Recognition of a PemK/MazF family toxin by a helical minibinder

A surface built largely from loops poses a mixed chemical problem. Aromatic and aliphatic side chains lie next to charged groups and exposed backbone, and a partner must cover the nonpolar parts without stranding polar atoms that were previously satisfied by water. The site considered here belongs to an alphaproteobacterial PemK/MazF family toxin from a type II toxin-antitoxin system, and the partner is a minibinder of 86 residues. All structures and binding effects described are computed estimates that only experiment could confirm.

Target sequence: MKAYDVIAAQWDVVVLPFPYADRLAEKRRPALVVSNDAFHRATGLTWVVMITSTSQQWPGDTEITDHAACGLPVPSRIRAAKIAVIEASRIIRVAGRLGRDEIVGVRESLATILAADEPTD

Starting binder sequence: SEAEEYVRELQARARELFEEGVSAEEIDERLSELMEERMQREVAELRRNGGSEAAIKRVEATFLKIFVIIFLFIQLLDIERRRREQ

Predicted starting complex, target first:
Amino acid sequence: MKAYDVIAAQWDVVVLPFPYADRLAEKRRPALVVSNDAFHRATGLTWVVMITSTSQQWPGDTEITDHAACGLPVPSRIRAAKIAVIEASRIIRVAGRLGRDEIVGVRESLATILAADEPTD
Amino acid sequence: SEAEEYVRELQARARELFEEGVSAEEIDERLSELMEERMQREVAELRRNGGSEAAIKRVEATFLKIFVIIFLFIQLLDIERRRREQ
């Protein structure tokens, strides 16, 4: 199941290269799987939101309460604004799984982003 | 609108860096810093001028949209690079 059969489920914390096709300057980044398993099976694609350890907080960030339990080496935040679609084959490994409280926070951030608004301009 | 003009400015900068060969990851880092600084400056100005928490939240909501748009735009540039290499 290793190497080419990494299977990531919704709410898994994963390690992947920066979400772009070019591997020449590949750096590994943590991310959270937010798409559901049915979508993964149907398409081979995964929607992820990036995880960051930078100090500047953005609107839509969710703090990770216990980073070690998620497989992360440092205090980190889930940054819903940095959403990407990647091929599931680009996931290098599953580092851990998100806790329930963080899942609620992420769901609320995504719901806010996707909510229907009337234009105000 | 001012937000739409700012997005166009950021997209133009992203494309300039992309054409210079800057990696998508570095473009993301540079533009994120610019957007963070701009948002913080606007929030600070509102607070100095007695702006309400509602006004501050509207600025933050606008920047959340800008952050999403720019990150996705950078990914689209990366797809374009691959097509050029075919």

The binder presents its second and third helices to the target loops around F18 and W58, the stretch from A81 to A84, and the helix bearing I113. Every replacement is made in the binder, and each mutant is compared with the current lead, initially the starting design.

In the mutant carrying E29->D, L72->Y and Q75->N, the predicted interaction with the target is weakened. Binder E29 originally forms a salt bridge with target R29, L72 grazes target I83, and Q75 hydrogen bonds to the backbone of that isoleucine. Aspartate and asparagine keep the polar groups but shorten their reach, while tyrosine adds bulk. Any of these could matter, and the mutant cannot be placed reliably enough to tell.

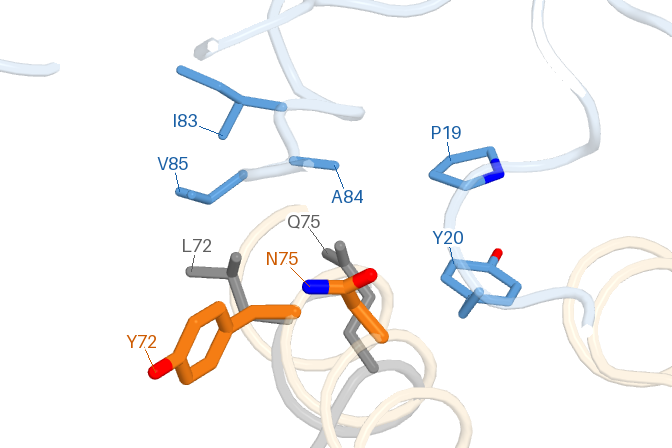
Q75->N and L72->Y near target I83 and A84, with old side chains in gray, new ones in orange and target residues in blue. These views use one predicted model apiece and draw its polar contacts as dashes; the discussion ignores those that don't recur across predictions.

For E4->R with F71->L, predicted binding moves sharply downward, and no dependable binding mode emerges. Binder E4 has no lasting contact with the target, whereas F71 lies against target F18, M50, K82 and I83. The loss of this broad aromatic surface is the likelier cause, although the charge reversal is not tested separately.

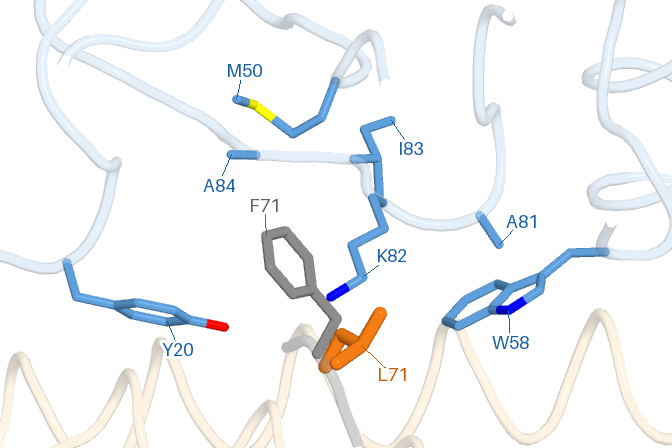
F71->L among target M50, K82 and I83.

What A24->T, E25->D and F67->Y do to predicted binding is weaken it greatly. In the lead, binder A24 only brushes target F18, E25 touches target F18 and K27 and pairs with target R29, and F67 rests on target W58. A shorter acid may miss its partner, and an added hydroxyl may be costly to bury, but the mutant's position is too uncertain to distinguish these explanations.

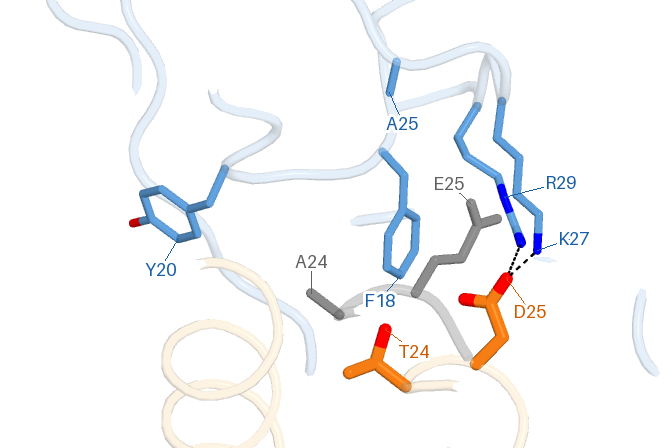
E25->D and A24->T beside target F18, K27 and R29.

All told, the D28->S and Q40->L mutant is expected to bind more weakly. Binder D28 touches target F18 and makes a salt bridge with target K82, while the neutral serine only skims both. Position 40 stays at the fringe of target Q56 with either side chain, which points toward the lost ion pair as the explanation.

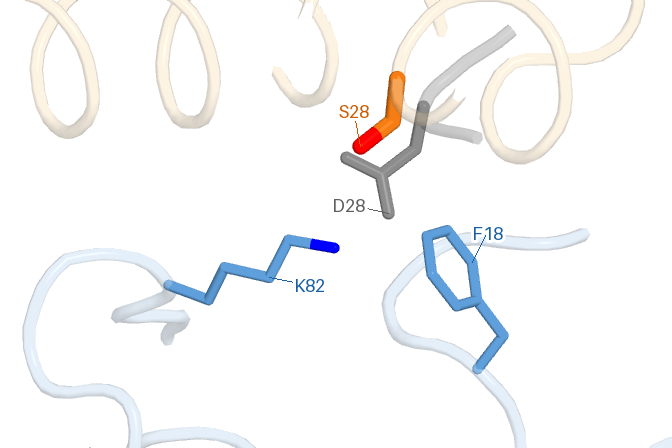
D28->S next to target F18 and K82.

Consider M39->E with F71->R. The pair badly hurts predicted binding and leaves the geometry of the complex unresolved. Binder M39 had covered target P59, and F71 had occupied a mostly nonpolar patch. Both positions now carry charges that are expensive to remove from water, and the arginine may also be repelled by target K82.

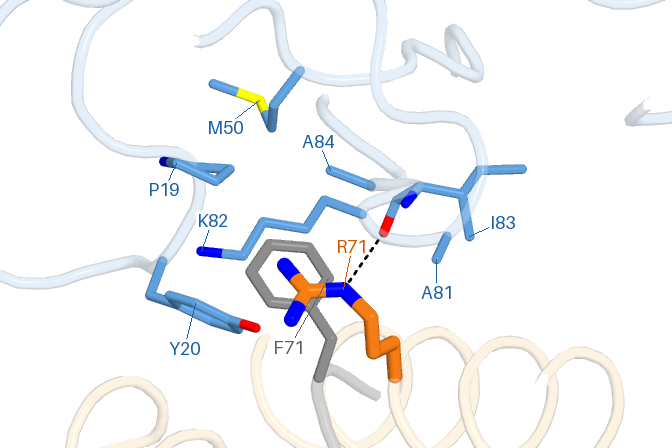
F71->R near target M50, K82 and I83.

In the mutant with L64->K and R82->F, the modelled interaction is greatly weakened, with no credible placement on the target. Binder L64 normally sits among target P59, A81 and I113, whose side chains offer nothing to compensate a lysine's charge. The exchange at binder position 82 also alters a contact with target A21, so the loss cannot be assigned to either alone.

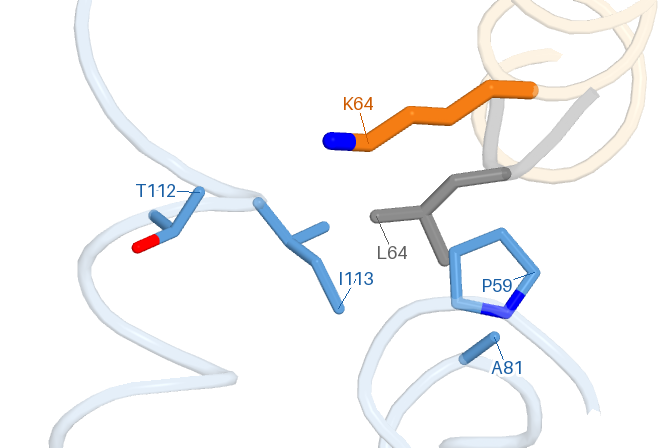
L64->K with target P59, A81 and I113.

With L64->M and F71->A, the direction of predicted binding is steeply downward, and the complex is poorly defined. Methionine keeps position 64 nonpolar, though it trades a branched shape for a flexible one. Alanine removes the whole ring that met target F18 and I83. That deletion could account for the result, so little is learned about the methionine.

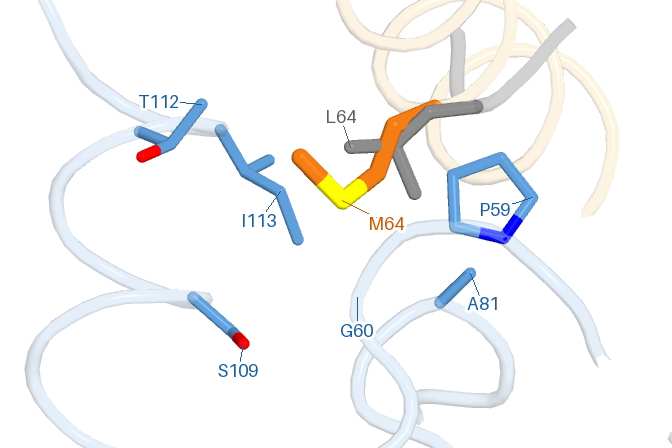
L64->M near target P59, A81, T112 and I113.

The effect of L64->Y with R82->Q is a large predicted loss of binding. A rigid phenol may not fit where leucine nestled between target P59 and I113, and glutamine shortens and neutralizes the side chain next to target A21. Both readings are tentative because the mutant finds no well-defined orientation.

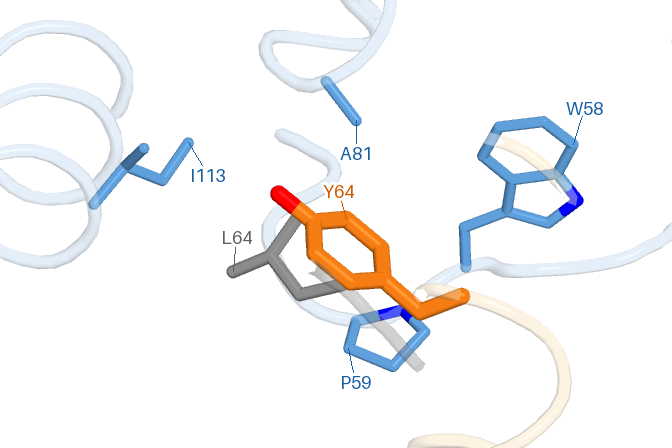
L64->Y with target W58, P59, A81 and I113.

Overall, the D28->I and Q75->F mutant is computed to bind much more weakly, and its new contacts cannot be established. Isoleucine cannot form the salt bridge to target K82, nor can the phenylalanine side chain hydrogen bond to the backbone of target I83. Added hydrophobic surface appears to be a poor exchange for these polar interactions.

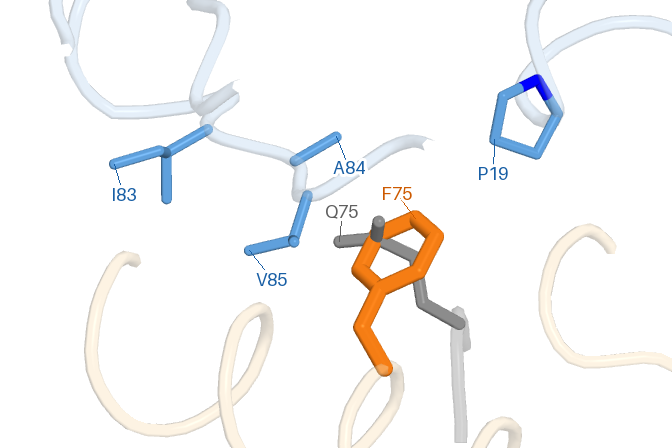
Q75->F beside target I83, A84 and V85.

Take E36->S with F67->W. Together they do severe harm to predicted binding, leaving no trustworthy model of the complex. Both original residues meet target W58, with binder E36 also hydrogen bonding to it and touching target Q56. Serine withdraws surface from one side of this tryptophan, while the new indole may crowd it from another.

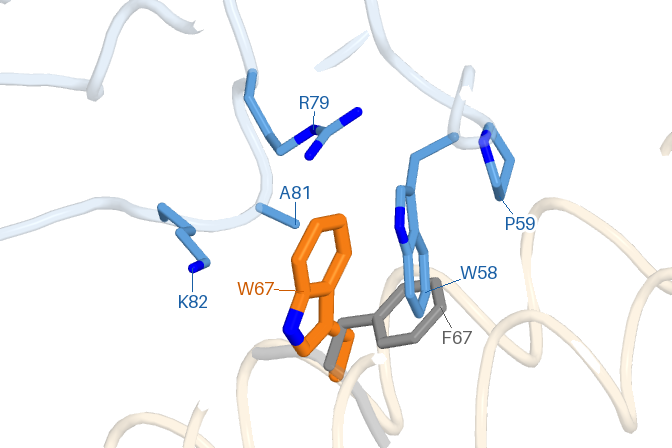
F67->W near target W58, P59 and A81.

In the F67->V and F71->W mutant, the predicted interaction is much weaker and the arrangement of the partners is uncertain. Valine may be too short to reach target W58, and tryptophan may be too large for the space beside target K82 and I83. Both are hydrophobic, which suggests that shape matters as well as polarity.

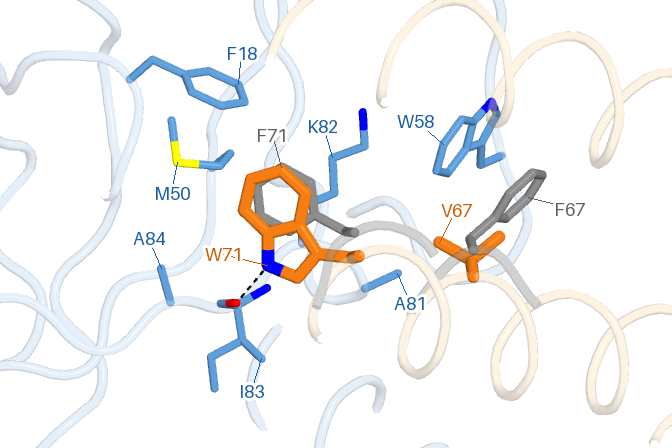
F71->W and F67->V with target W58, K82 and I83.

For D28->Y with V68->Y, computed binding falls a long way, and no convincing binding mode remains. The first replacement removes the acid paired with target K82. The second puts a large ring where a compact valine met target A81, and could plausibly hold the helix away from the surface.

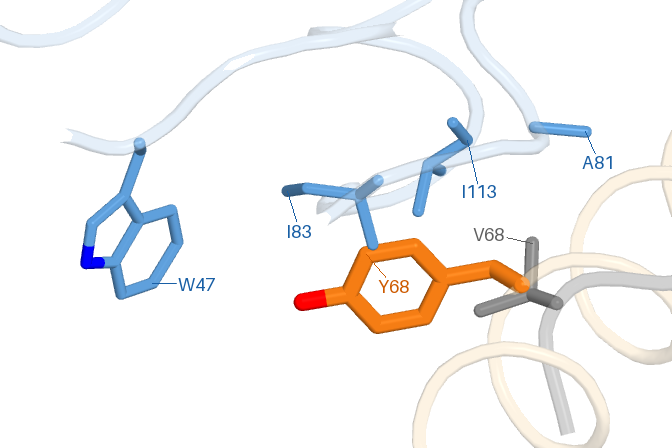
V68->Y among target W47, A81, I83 and I113.

What A24->Y and E36->M do to predicted binding is strengthen it. Where binder A24 scarcely reached target F18, the tyrosine lies against target Y20. Methionine keeps the contacts with target Q56 and W58 and gives up the hydrogen bond, so a long nonpolar chain appears to serve well beside the indole. Elsewhere, binder E25 gains a salt bridge with target K27 and L64 extends to target G60 and T112, while a few contacts lapse, including that of binder F71 with target M50. The two replacements share the credit, and this mutant becomes the current lead.

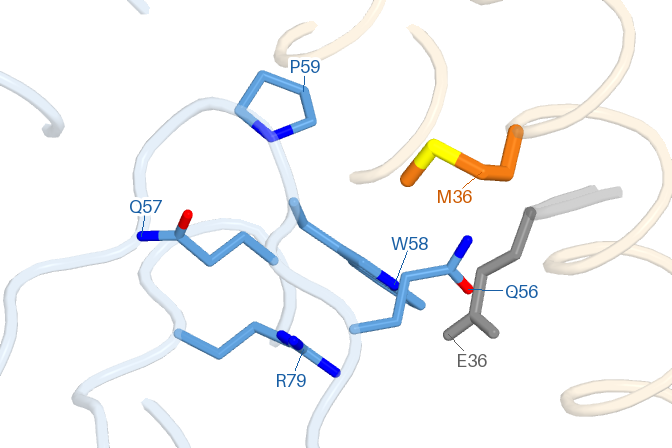
E36->M beside target Q56, W58 and P59.

On balance, the F67->K and F71->Q mutant is predicted to bind far more weakly than this lead. Lysine still touches target W58 and A81 but loses target P59. Glutamine retains only target K82, letting go of target P19, Y20 and I83, and binder K65 loses a hydrogen bond to the backbone of target A115. The polar side chains seem unable to supply the nonpolar cover that the rings provided.

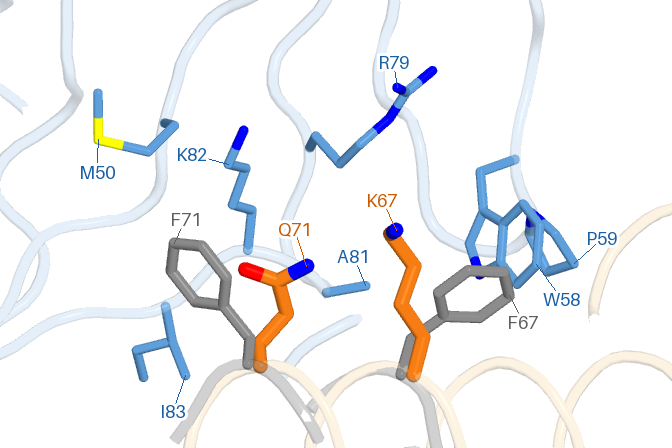
F71->Q and F67->K with target W58, P59, K82 and I83.

Now consider M36->F with Q75->L, a combination that hurts predicted binding. Phenylalanine meets target Q56 and W58, as methionine did. Leucine touches target F18 but forfeits the hydrogen bond to the target I83 backbone, and binder positions 24, 71, 74 and 75 all lose touch with target Y20. The changed contacts implicate position 75 more than position 36, without proving it.

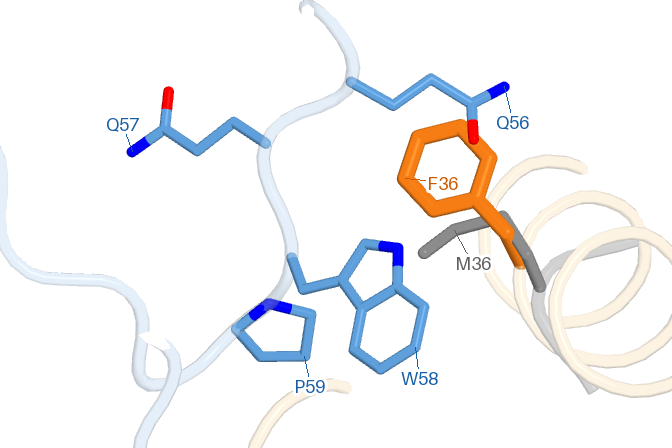
M36->F near target Q56, W58 and P59.

In the mutant with S23->K and L72->Q, the modelled interaction is strengthened. Binder position 23 lies in a loop and makes no persistent target contact with either residue. At position 72, a leucine that only grazed target I83 gives way to an amide that hydrogen bonds to its backbone. This bond plausibly outweighs the lost contacts of binder F71 and I74 with target Y20 and of binder K65 with target I113. Both replacements pass into the current lead.

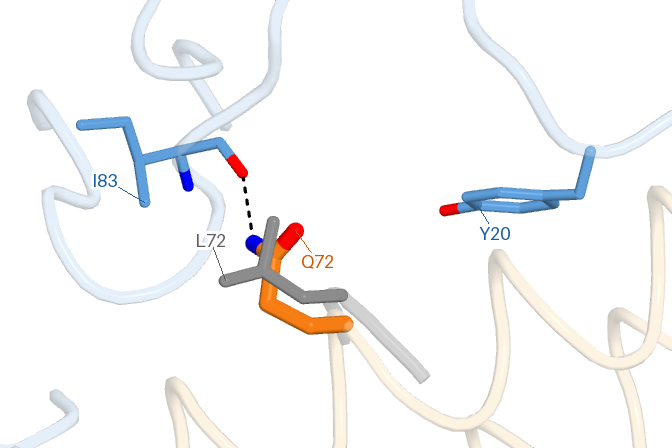
L72->Q with target Y20 and I83.

With K23->P, F67->L and R82->H, the direction of predicted binding is upward. The loop proline stays clear of the target. Leucine keeps the contacts of F67 with target W58 and P59, so an aromatic ring is evidently dispensable here. Histidine settles against target A21, whereas the arginine in the preceding lead only brushed target P19. Binder E25, M36 and I79 also gain contacts with target K27, P59 and Y20, respectively. No single replacement can be credited, and all three are carried into the current lead.

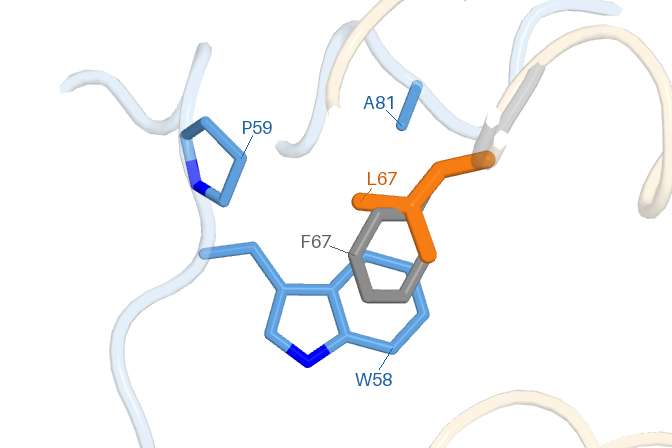
F67->L beside target W58, P59 and A81.

The effect of M36->A with E60->R is to weaken predicted binding greatly, leaving no reliable placement. Alanine cannot span target Q56, W58 and P59 as methionine does, echoing the earlier mutant with serine at this position. Binder E60 is only marginally in contact with target P59, though reversing its charge could also contribute.

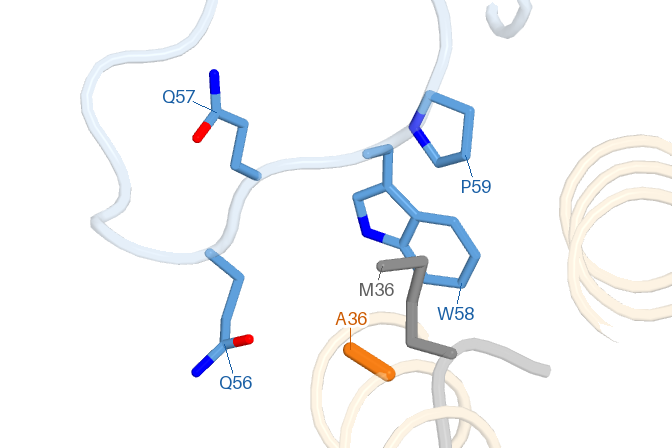
M36->A near target Q56, W58 and P59.

All told, the Q72->Y and I79->M mutant is expected to bind much more weakly. Tyrosine loses the hydrogen bond to the target I83 backbone and finds no stable contact in its place, and binder V68 parts from target I113. Methionine still touches target Y20, as isoleucine did. The loss of the amide is therefore the more evident explanation, though it is not isolated.

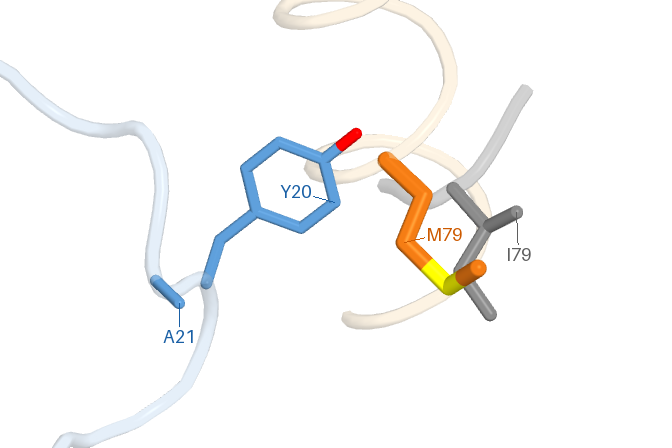
I79->M with target Y20 and A21.

The best design is thus the lead that combines S23->P, A24->Y, E36->M, F67->L, L72->Q and R82->H. It is predicted to bind far better than the starting design, and its interface is modelled with confidence.

Final binder sequence: SEAEEYVRELQARARELFEEGVPYEEIDERLSELMMERMQREVAELRRNGGSEAAIKRVEATFLKILVIIFQFIQLLDIERHRREQ

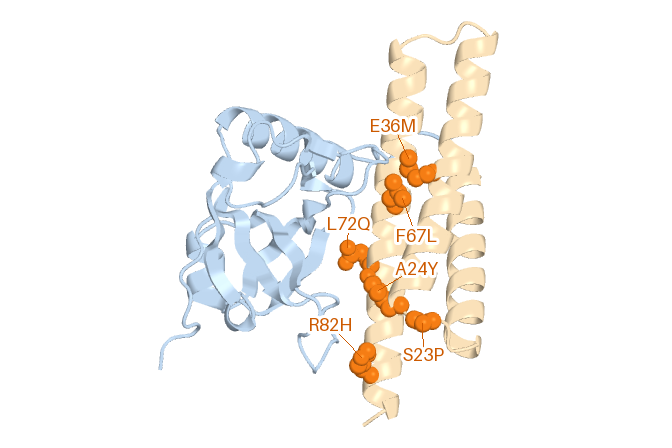
The whole final complex, with the target in pale blue, the binder in pale orange and the side chains that differ from the start as orange spheres.

The predictions favor a closely fitted nonpolar core on the third helix, although each preference is inferred from mutants with several replacements. Binder F71 meets target F18, K82 and I83, and every mutant that gives it a smaller, larger or polar side chain fares much worse. Binder L64 and V68 supply compact aliphatic surfaces for target A81 and I113. Around target W58 and P59, the models favor leucine at binder position 67 and a long chain such as methionine at 36, supported by binder M39. The target loop from F18 to A21 is covered by binder Y24, Q75, I79 and H82.

The favored polar groups are those with a definite partner. Binder E25 and D28 pair with target K27 and K82, while binder Q72 and K65 hydrogen bond to the backbone of target I83 and A115. Glutamine remains preferred at 75, even though the final model shows it against target F18 without its original hydrogen bond. The predictions argue against charges in the core, bulky rings at 64, 68 or 72, very short side chains at 36, and giving up the acid at 28.